The target is a lysozyme from Nitrobacteraceae.

Target sequence: MIKSLVNALRRPGNAKKAAAGAGGLSAAGLALAIAMFMHWEGVSYVAKQLPFDPPGVITVCGGITNHDWPWLKAGMKFTPEECREAVAQLVPRYAEKVRACVPSFETMPPHRQAAITSFVINLGPGRVCNSSIGPDLEAGRIRQACDAMRKYVYANGKYLKGLDNRRNDPIWGERAWCLRED

Starting minibinder sequence: MKFKTYEEAVEALVERQLNRPKEFKSDEEREEFAEEFLDALLKPKPDLEALNKLTEEFFGDEE

This is the structural model for those sequences.
């Protein structure tokens, strides 16, 4: 339920607050991750099947799917507030999945945290945890890990320019933010 | 400059955090700015006036 999700974010004081740490994101990291999410995912207020998604995947609020919310159905409507708050909860949840397999994630600079989180929101945590990317990040091979993002430009075996732009754009691309020095 | 849309405020955040992190006096100030920005953005009605006030408070009146 969206209201329950929003309330969890608004009330950080609880038995689980000490364990969460916003998925290992700093406040700057979280803000940047939300900004990158808004840039690439856009904001859609009506749940629907997107043209290039797998059959049966329903998407709303720029990237929330019926995998995140099993009750989500096509045609359901959300307010801008509901979407912003849902995204703010989604981002830390995916960051935590990265931290679980890349412990050094929480000490990375904010821009790198944002890039990796955006990457796993789009492609799933396994794309970091079950590839060379996770071990390379943990070993400090940052350039090698970030450069490996370049090739993930396919959906259902088909090259998509939108995915290429998300990975490889020199200004807003996930690789570019991943590589930046502070 | 005062932001007229949330997109403008978000772009300004990205510019500061990504391209000009050294303009914050400390890592603590950088994080405090981000926390207050998020609080204003995520209110039931995003508070554009608060976002503008926050930016002025941390960086002075800009352009």
């Amino acid at each position: 339920m969206i209201k329950s999700l929003v309330n969890a974010l608004r009330r950080p004081g609880n038995a689980k607050k000490a364990a969460a740490g916003a998925g290992g994101l700093s406040a700057a990291g979280l803000a940047l991750a939300i900004a990158m999410f808004m840039h690439w995912e856009g904001v859609s207020y009506v749940a629907k099947q997107l043209p290039f998604d797998p059959p049966g995947v329903i998407t709303v609020c720029g990237g929330i799917t019926n995998h995140d919310w099993p009750w989500l159905k096509a045609g359901m409507k959300f307010t801008p507030e509901e979407c912003r708050e849902a995204v703010a909860q989604l981002v830390p949840r995916y960051a935590e999945k990265v931290r679980a397999c890349v412990p050094s994630f929480e000490t990375m600079p904010p821009h790198r945290q944002a890039a990796i989180t955006s990457f796993v929101i789009n492609l799933g945590p396994g794309r970091v945890c079950n590839s060379s990317i996770g071990p390379d990040l943990e070993a400090g091979r940052i350039r090698q890990a970030c450069d490996a993002m370049r090739k993930y430009v396919y959906a259902n075996g088909k090259y998509l320019k939108g995915l290429d732009n998300r990975r490889n754009d020199p200004i807003w691309g996930e690789r570019a933010w991943c590589l930046r020095e502070d | 400059m005062k932001f007229k849309t949330y997109e403008e405020a978000v772009e300004a955040l990205v510019e500061r955090q990504l391209n000009r992190p050294k303009e914050f006096k400390s890592d603590e100030e950088r994080e405090e700015f981000a926390e207050e920005f998020l609080d204003a953005l995520l209110k039931p009605k995003p508070d554009l006036e608060a976002l503008n006030k926050l930016t002025e408070e941390f960086f002075g009146d800009e352009e």

All structures described here are predicted, and every binding outcome is inferred from them rather than measured.

The first variant carries V14I in helix 1 of the binder, where valine rests against target L32, W172 and W177. With this change, the binder is predicted to hold the target more loosely than the starting design, which remains the current lead. No reliable pose emerges. Isoleucine adds only one carbon, so the space beside the two tryptophans may have little room to spare.

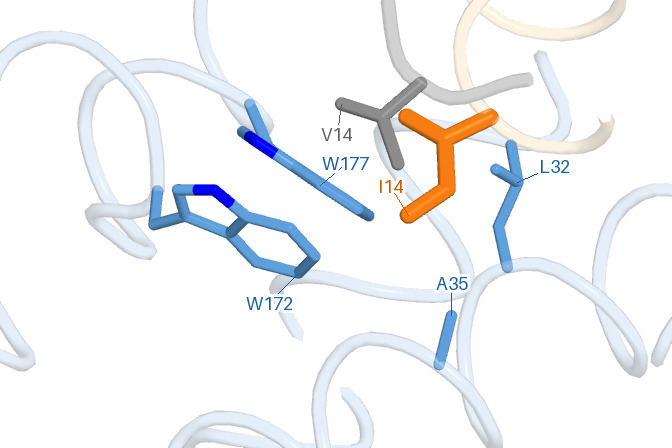
V14I beside target L32, A35, W172 and W177, with the old side chain in gray, the new one in orange and target residues in blue. Each close-up shows one of several predicted models, with close polar atoms joined by dashes; only those that persist from model to model count as bonds in the text.

The next variant combines V14F, L18E and K43E. Binder V14 lies against the same tryptophans, L18 contacts target H111, W177 and R180 and makes a backbone hydrogen bond to R180, and K43 grazes target E81 and R84. This binder is predicted to underperform the current lead. Its placement is uncertain. A bulky ring at 14 or a carboxylate at 18 could disturb the nonpolar packing, but their effects cannot be separated.

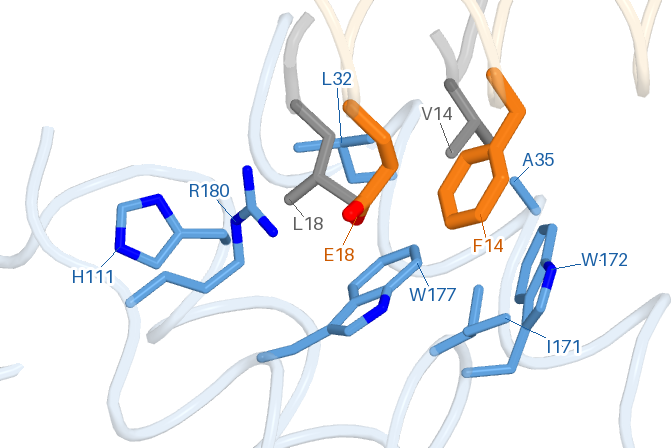
V14F and L18E laid onto the earlier pose, near target L32, H111, W172, W177 and R180.

L42K replaces a helix 2 leucine that lies against target R84 and A88. Predicted binding moves downward. The new contacts cannot be assigned, although lysine would plausibly trade nonpolar packing for a positive charge close to the target arginine.

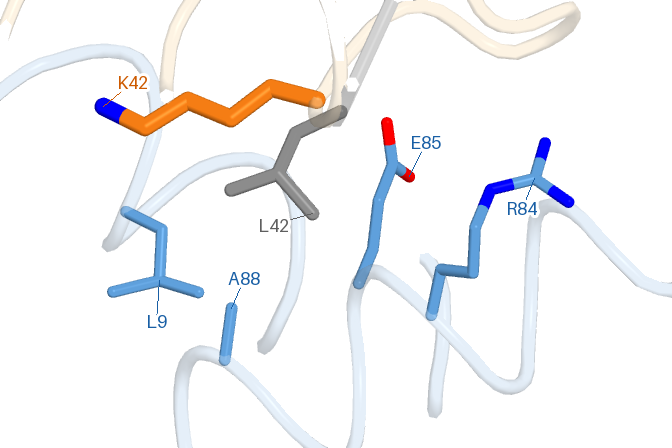
L42K laid onto the earlier pose, near target L9, R84, E85 and A88.

P44Y alters a binder loop proline that touches target E81. The variant is modelled as a worse binder than the current lead and has no well-defined bound position. Proline restricts the backbone, so replacing it may loosen the loop.

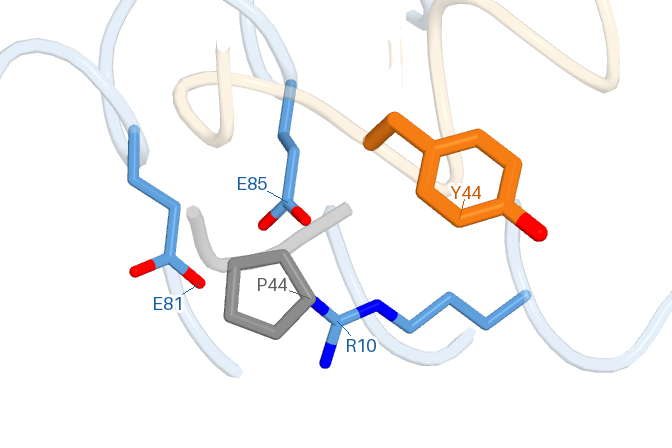
P44Y laid onto the earlier pose, near target R10, E81 and E85.

E31D shortens an acidic side chain in helix 2. The glutamate contacts target S26 and A27, forming hydrogen bonds to S26 and the backbone of A27 and A28. With this change, the binder is predicted to hold the target more tightly, and it becomes the current lead. D31 keeps both backbone hydrogen bonds and the A27 packing but gives up S26, while binder L42 loses target A88. Target A27 and A28 begin a helix, where exposed backbone NH groups suit a carboxylate. Aspartate may cap that helix with less flexibility to lose.

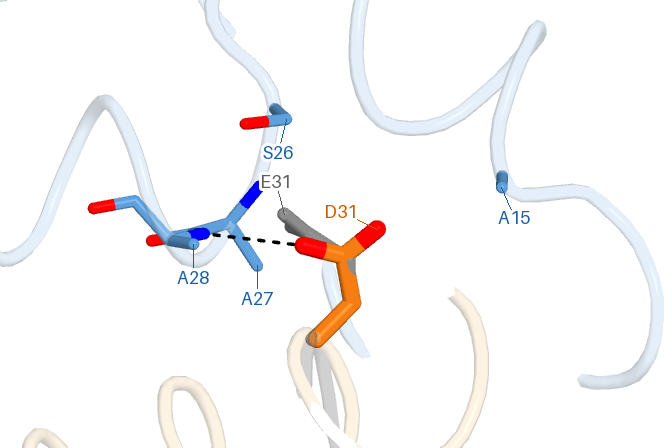
E31D near target S26, A27 and A28, with the old binder laid onto the new pose.

With D31 retained, V14T, L42T and K43E are introduced together. Binder V14 contacts target L32, W172 and W177, L42 contacts target I2 and R84, and K43 makes a backbone hydrogen bond to target R84. This binder is predicted to fall far short of the current lead. It cannot be placed reliably. Reduced nonpolar surface at two sites may contribute, but no single change can be blamed.

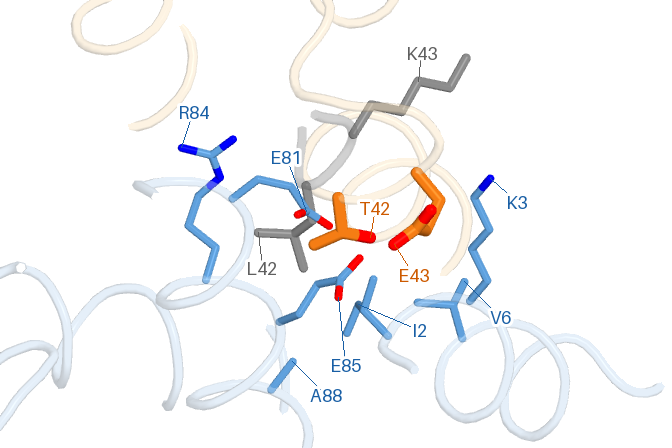
L42T and K43E laid onto the earlier pose, near target I2, E81, R84 and A88.

Another variant joins N19D, A34G and D39S. Binder loop residue N19 hydrogen-bonds to target R180; in helix 2, A34 touches target A27 and D39 has no persistent partner. Computed binding drops steeply, and no dependable complex emerges. Glycine could weaken the helix as well as remove a methyl contact, though the other changes may also matter.

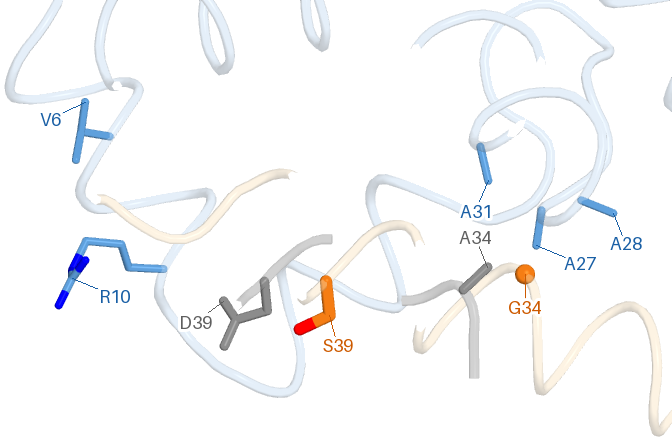
A34G and D39S with target V6, R10, A27, A28 and A31.

V14T is then made alone, at the valine facing target L32, W172 and W177. The variant is predicted to be a worse binder than the current lead. Its contacts are unresolved. Threonine resembles valine in shape but exchanges a methyl for a hydroxyl, which may be poorly accommodated in this lead's packing.

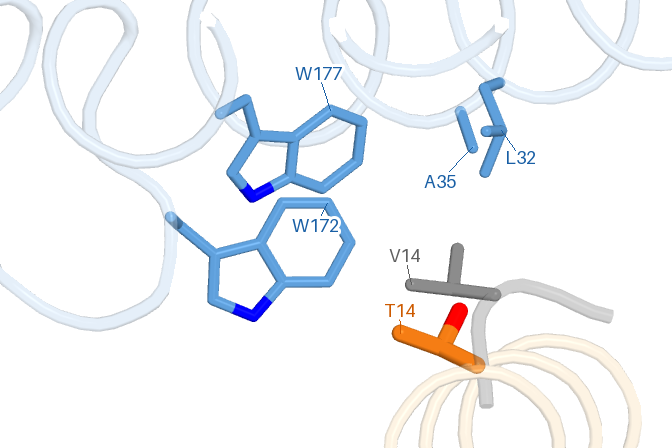
V14T laid onto the earlier pose, near target L32, A35, W172 and W177.

L41I changes a helix 2 leucine that only brushes target R84. With this change, the binder is expected to hold the target far more loosely. No trustworthy pose results, and so marginal a contact does not explain the loss. Branching nearer the backbone may disturb how the helix packs in this particular sequence.

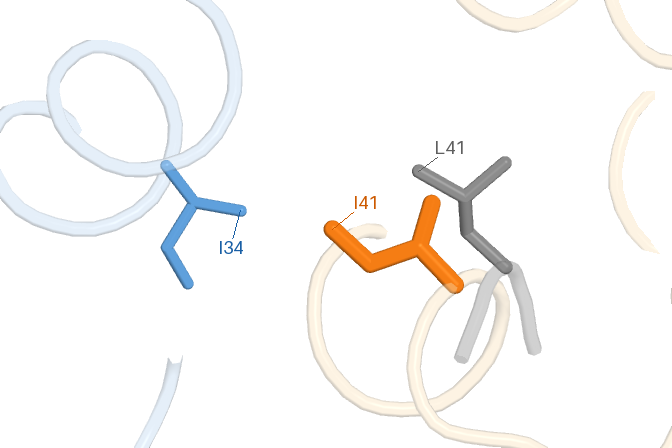
L41I beside target I34.

T55D falls in binder helix 3, at a threonine with no lasting target contact. This binder is predicted to underperform the current lead. Its pose is uncertain, and interface contacts offer no explanation. An indirect effect on the binder's fold is possible.

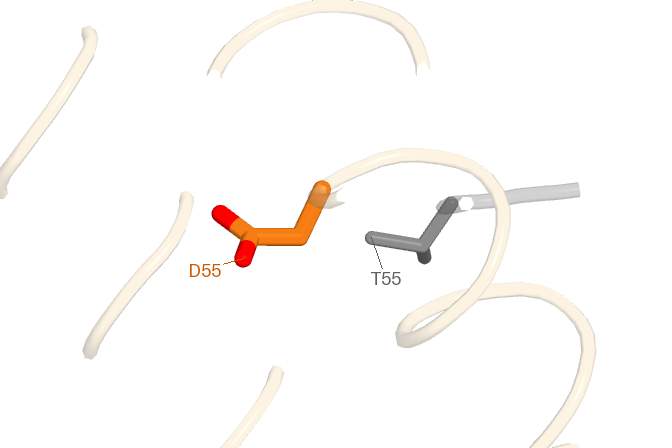
T55D, with no target residue close enough to be drawn.

E11M, Q17M and L41I are next applied together. In helix 1, E11 has no regular target partner and Q17 lies against target A28 and L32, while L41 in helix 2 skims target R84. Predicted binding rises sharply, and all three changes join D31 in the current lead.

M17 packs against target A31 and L32, M11 lightly touches target W172, and I41 makes a backbone hydrogen bond to target R84. Binder F37 gains target A31 and binder P21 gains target D182, although binder D27 also approaches that like charge. Binder Y6, V14 and E35 lose their contacts with target R84, L32 and A27, respectively. Flexible, nonpolar methionines plausibly suit this hydrophobic surface, but individual credit cannot be assigned. Because L41I is unfavorable alone, the methionines apparently either outweigh or alter its effect.

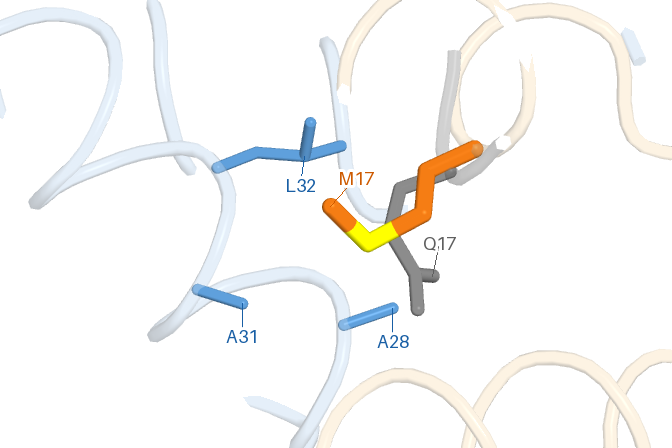
Q17M beside target A28, A31 and L32.

The following variant carries V10N, L18Q and R30Q. In the current lead, V10 has no stable target contact, L18 meets target L32, W177 and R180, and R30 in helix 2 touches target A28 and P110 and forms a salt bridge with target D182. The variant is modelled as a worse binder. Q18 keeps the leucine's partners and adds a backbone hydrogen bond to target H111, and N10 grazes target W172. Q30 retains only target A28, and binder F37 loses target A31. The lost salt bridge and packing may outweigh both the new polar contacts and the separation of binder D27 from target D182.

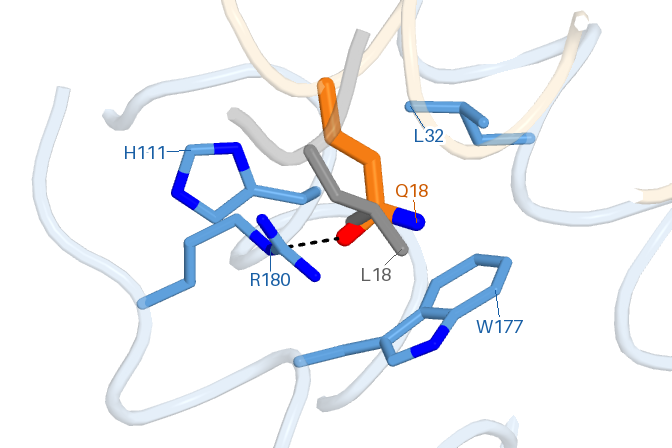
L18Q among target L32, H111, W177 and R180.

R20H replaces a binder loop arginine in marginal contact with target D182. The binder is predicted to hold the target about as tightly as the current lead, and the change is not kept. H20 has no consistent partner. Binder R30 loses its salt bridge and binder A34 loses target A27, but binder D27 also leaves the vicinity of target D182, so these effects may roughly cancel.

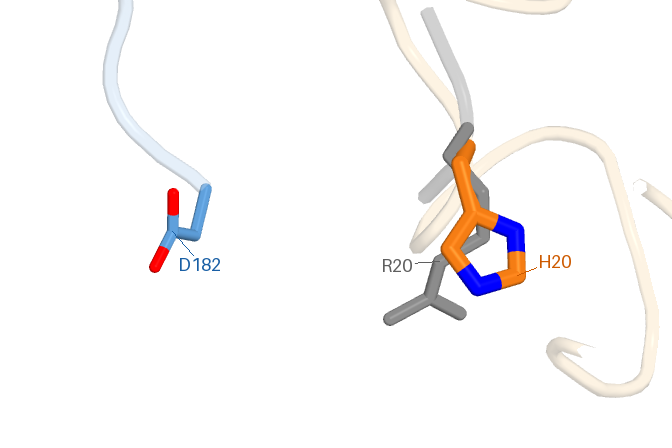
R20H near target D182.

N19Y alters the neighboring loop residue, which hydrogen-bonds to target R180. This binder is predicted to underperform the current lead by a wide margin. No reliable complex is obtained. The compact asparagine probably provides a hydrogen-bond geometry that a large aromatic side chain cannot reproduce.

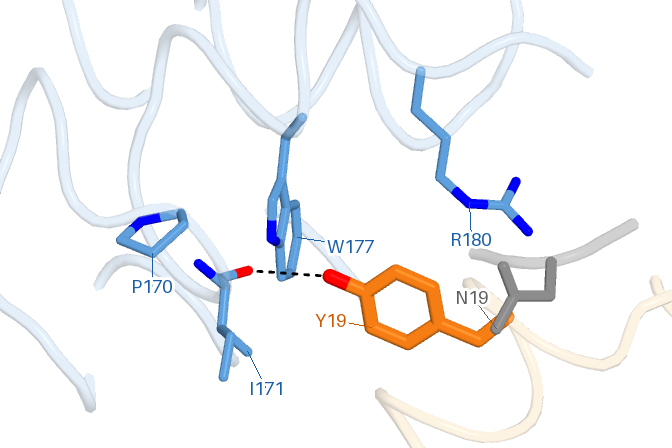
N19Y near target P170, I171, W177 and R180.

V14T is now made in the lead containing M11, M17, D31 and I41, where the valine touches target W172 and W177. Predicted binding moves upward, and the variant becomes the current lead. T14 keeps both tryptophans and adds target A35, while binder V10 gains target M38 and binder I41 gains target I34. The same change is unfavorable in the earlier lead, which suggests that the intervening changes seat the helix differently and allow a hydroxyl here. No hydrogen bond from T14 to the target is seen, so packing is the likelier explanation.

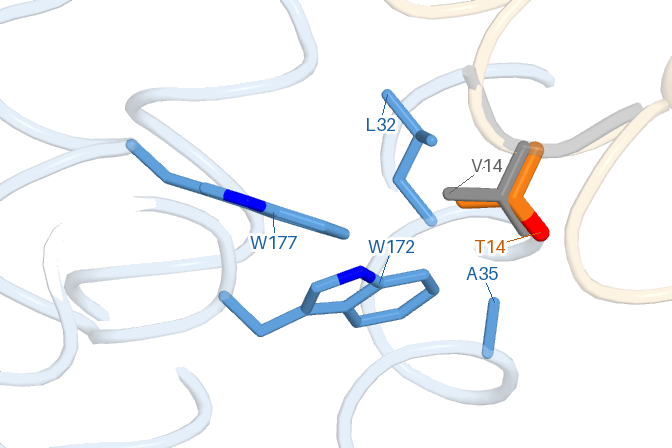
V14T beside target L32, A35, W172 and W177.

V10F, L38V and P44H are combined on this lead. Binder V10 contacts target M38, L38 in helix 2 rests on target L30 and A31, and P44 brushes target E81. The variant is predicted to be a far worse binder than the current lead, and its placement is unresolved. Crowding at 10, shorter reach at 38 and a looser loop at 44 are all possible causes.

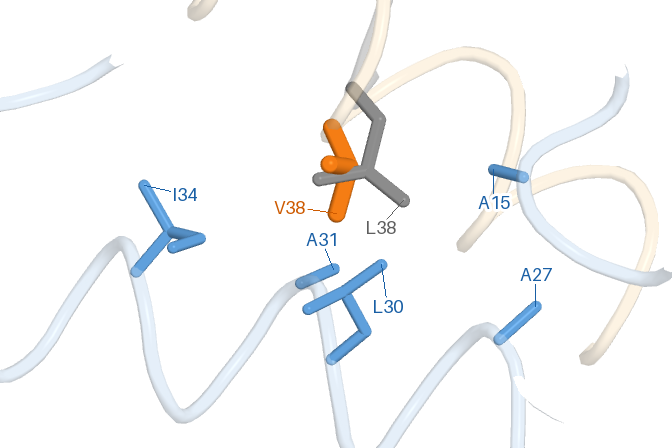
L38V laid onto the earlier pose, near target A27, L30, A31 and I34.

The best design overall carries E11M, V14T, Q17M, E31D and L41I. It is predicted to bind far better than the starting design, with a confidently modelled interface.

Final sequence: MKFKTYEEAVMALTERMLNRPKEFKSDEERDEFAEEFLDAILKPKPDLEALNKLTEEFFGDEE

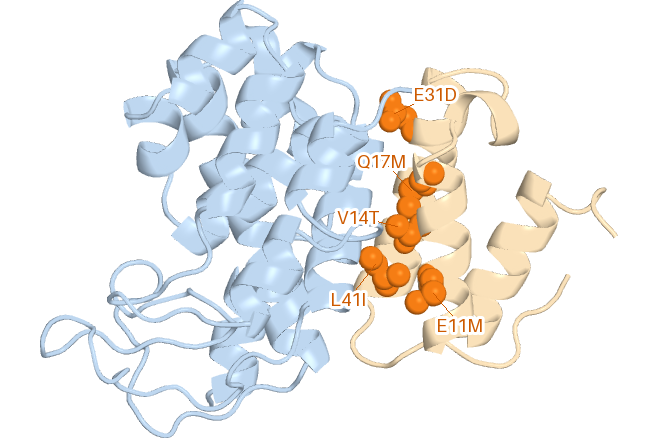
The final complex, with the target in pale blue, the binder in pale orange and side chains that differ from the start as orange spheres.

For this target, the predictions favor two binder helices covering a largely nonpolar surface. Helix 1 presents V10, M11, T14, M17 and L18 to target A31, L32, A35, M38, W172 and W177. Helix 2 lays A34, F37, L38 and I41 along target A27, A28, L30, A31 and I34, with binder L42 against target R84 and A88. Position 14 appears to need a small side chain, with valine or threonine preferred according to its surroundings, and methionines at 11 and 17 with isoleucine at 41 are supported only as a set. Around this patch, the favored polar contacts are a short carboxylate at 31 for the backbone of target A28, asparagine at 19 for target R180 and, less certainly, arginine at 30 for target D182.

The predictions disfavor extra bulk at binder positions 14 and 19, lysine at 42, tyrosine in place of P44 and aspartate at 55. Polar replacements for L18, a large ring at 10 and smaller residues at 34 or 38 also look unfavorable, though they appear only in combinations. Conservative changes at 14 and 41 are best judged in the sequence that will carry them, since their outcomes differ with the rest of the interface.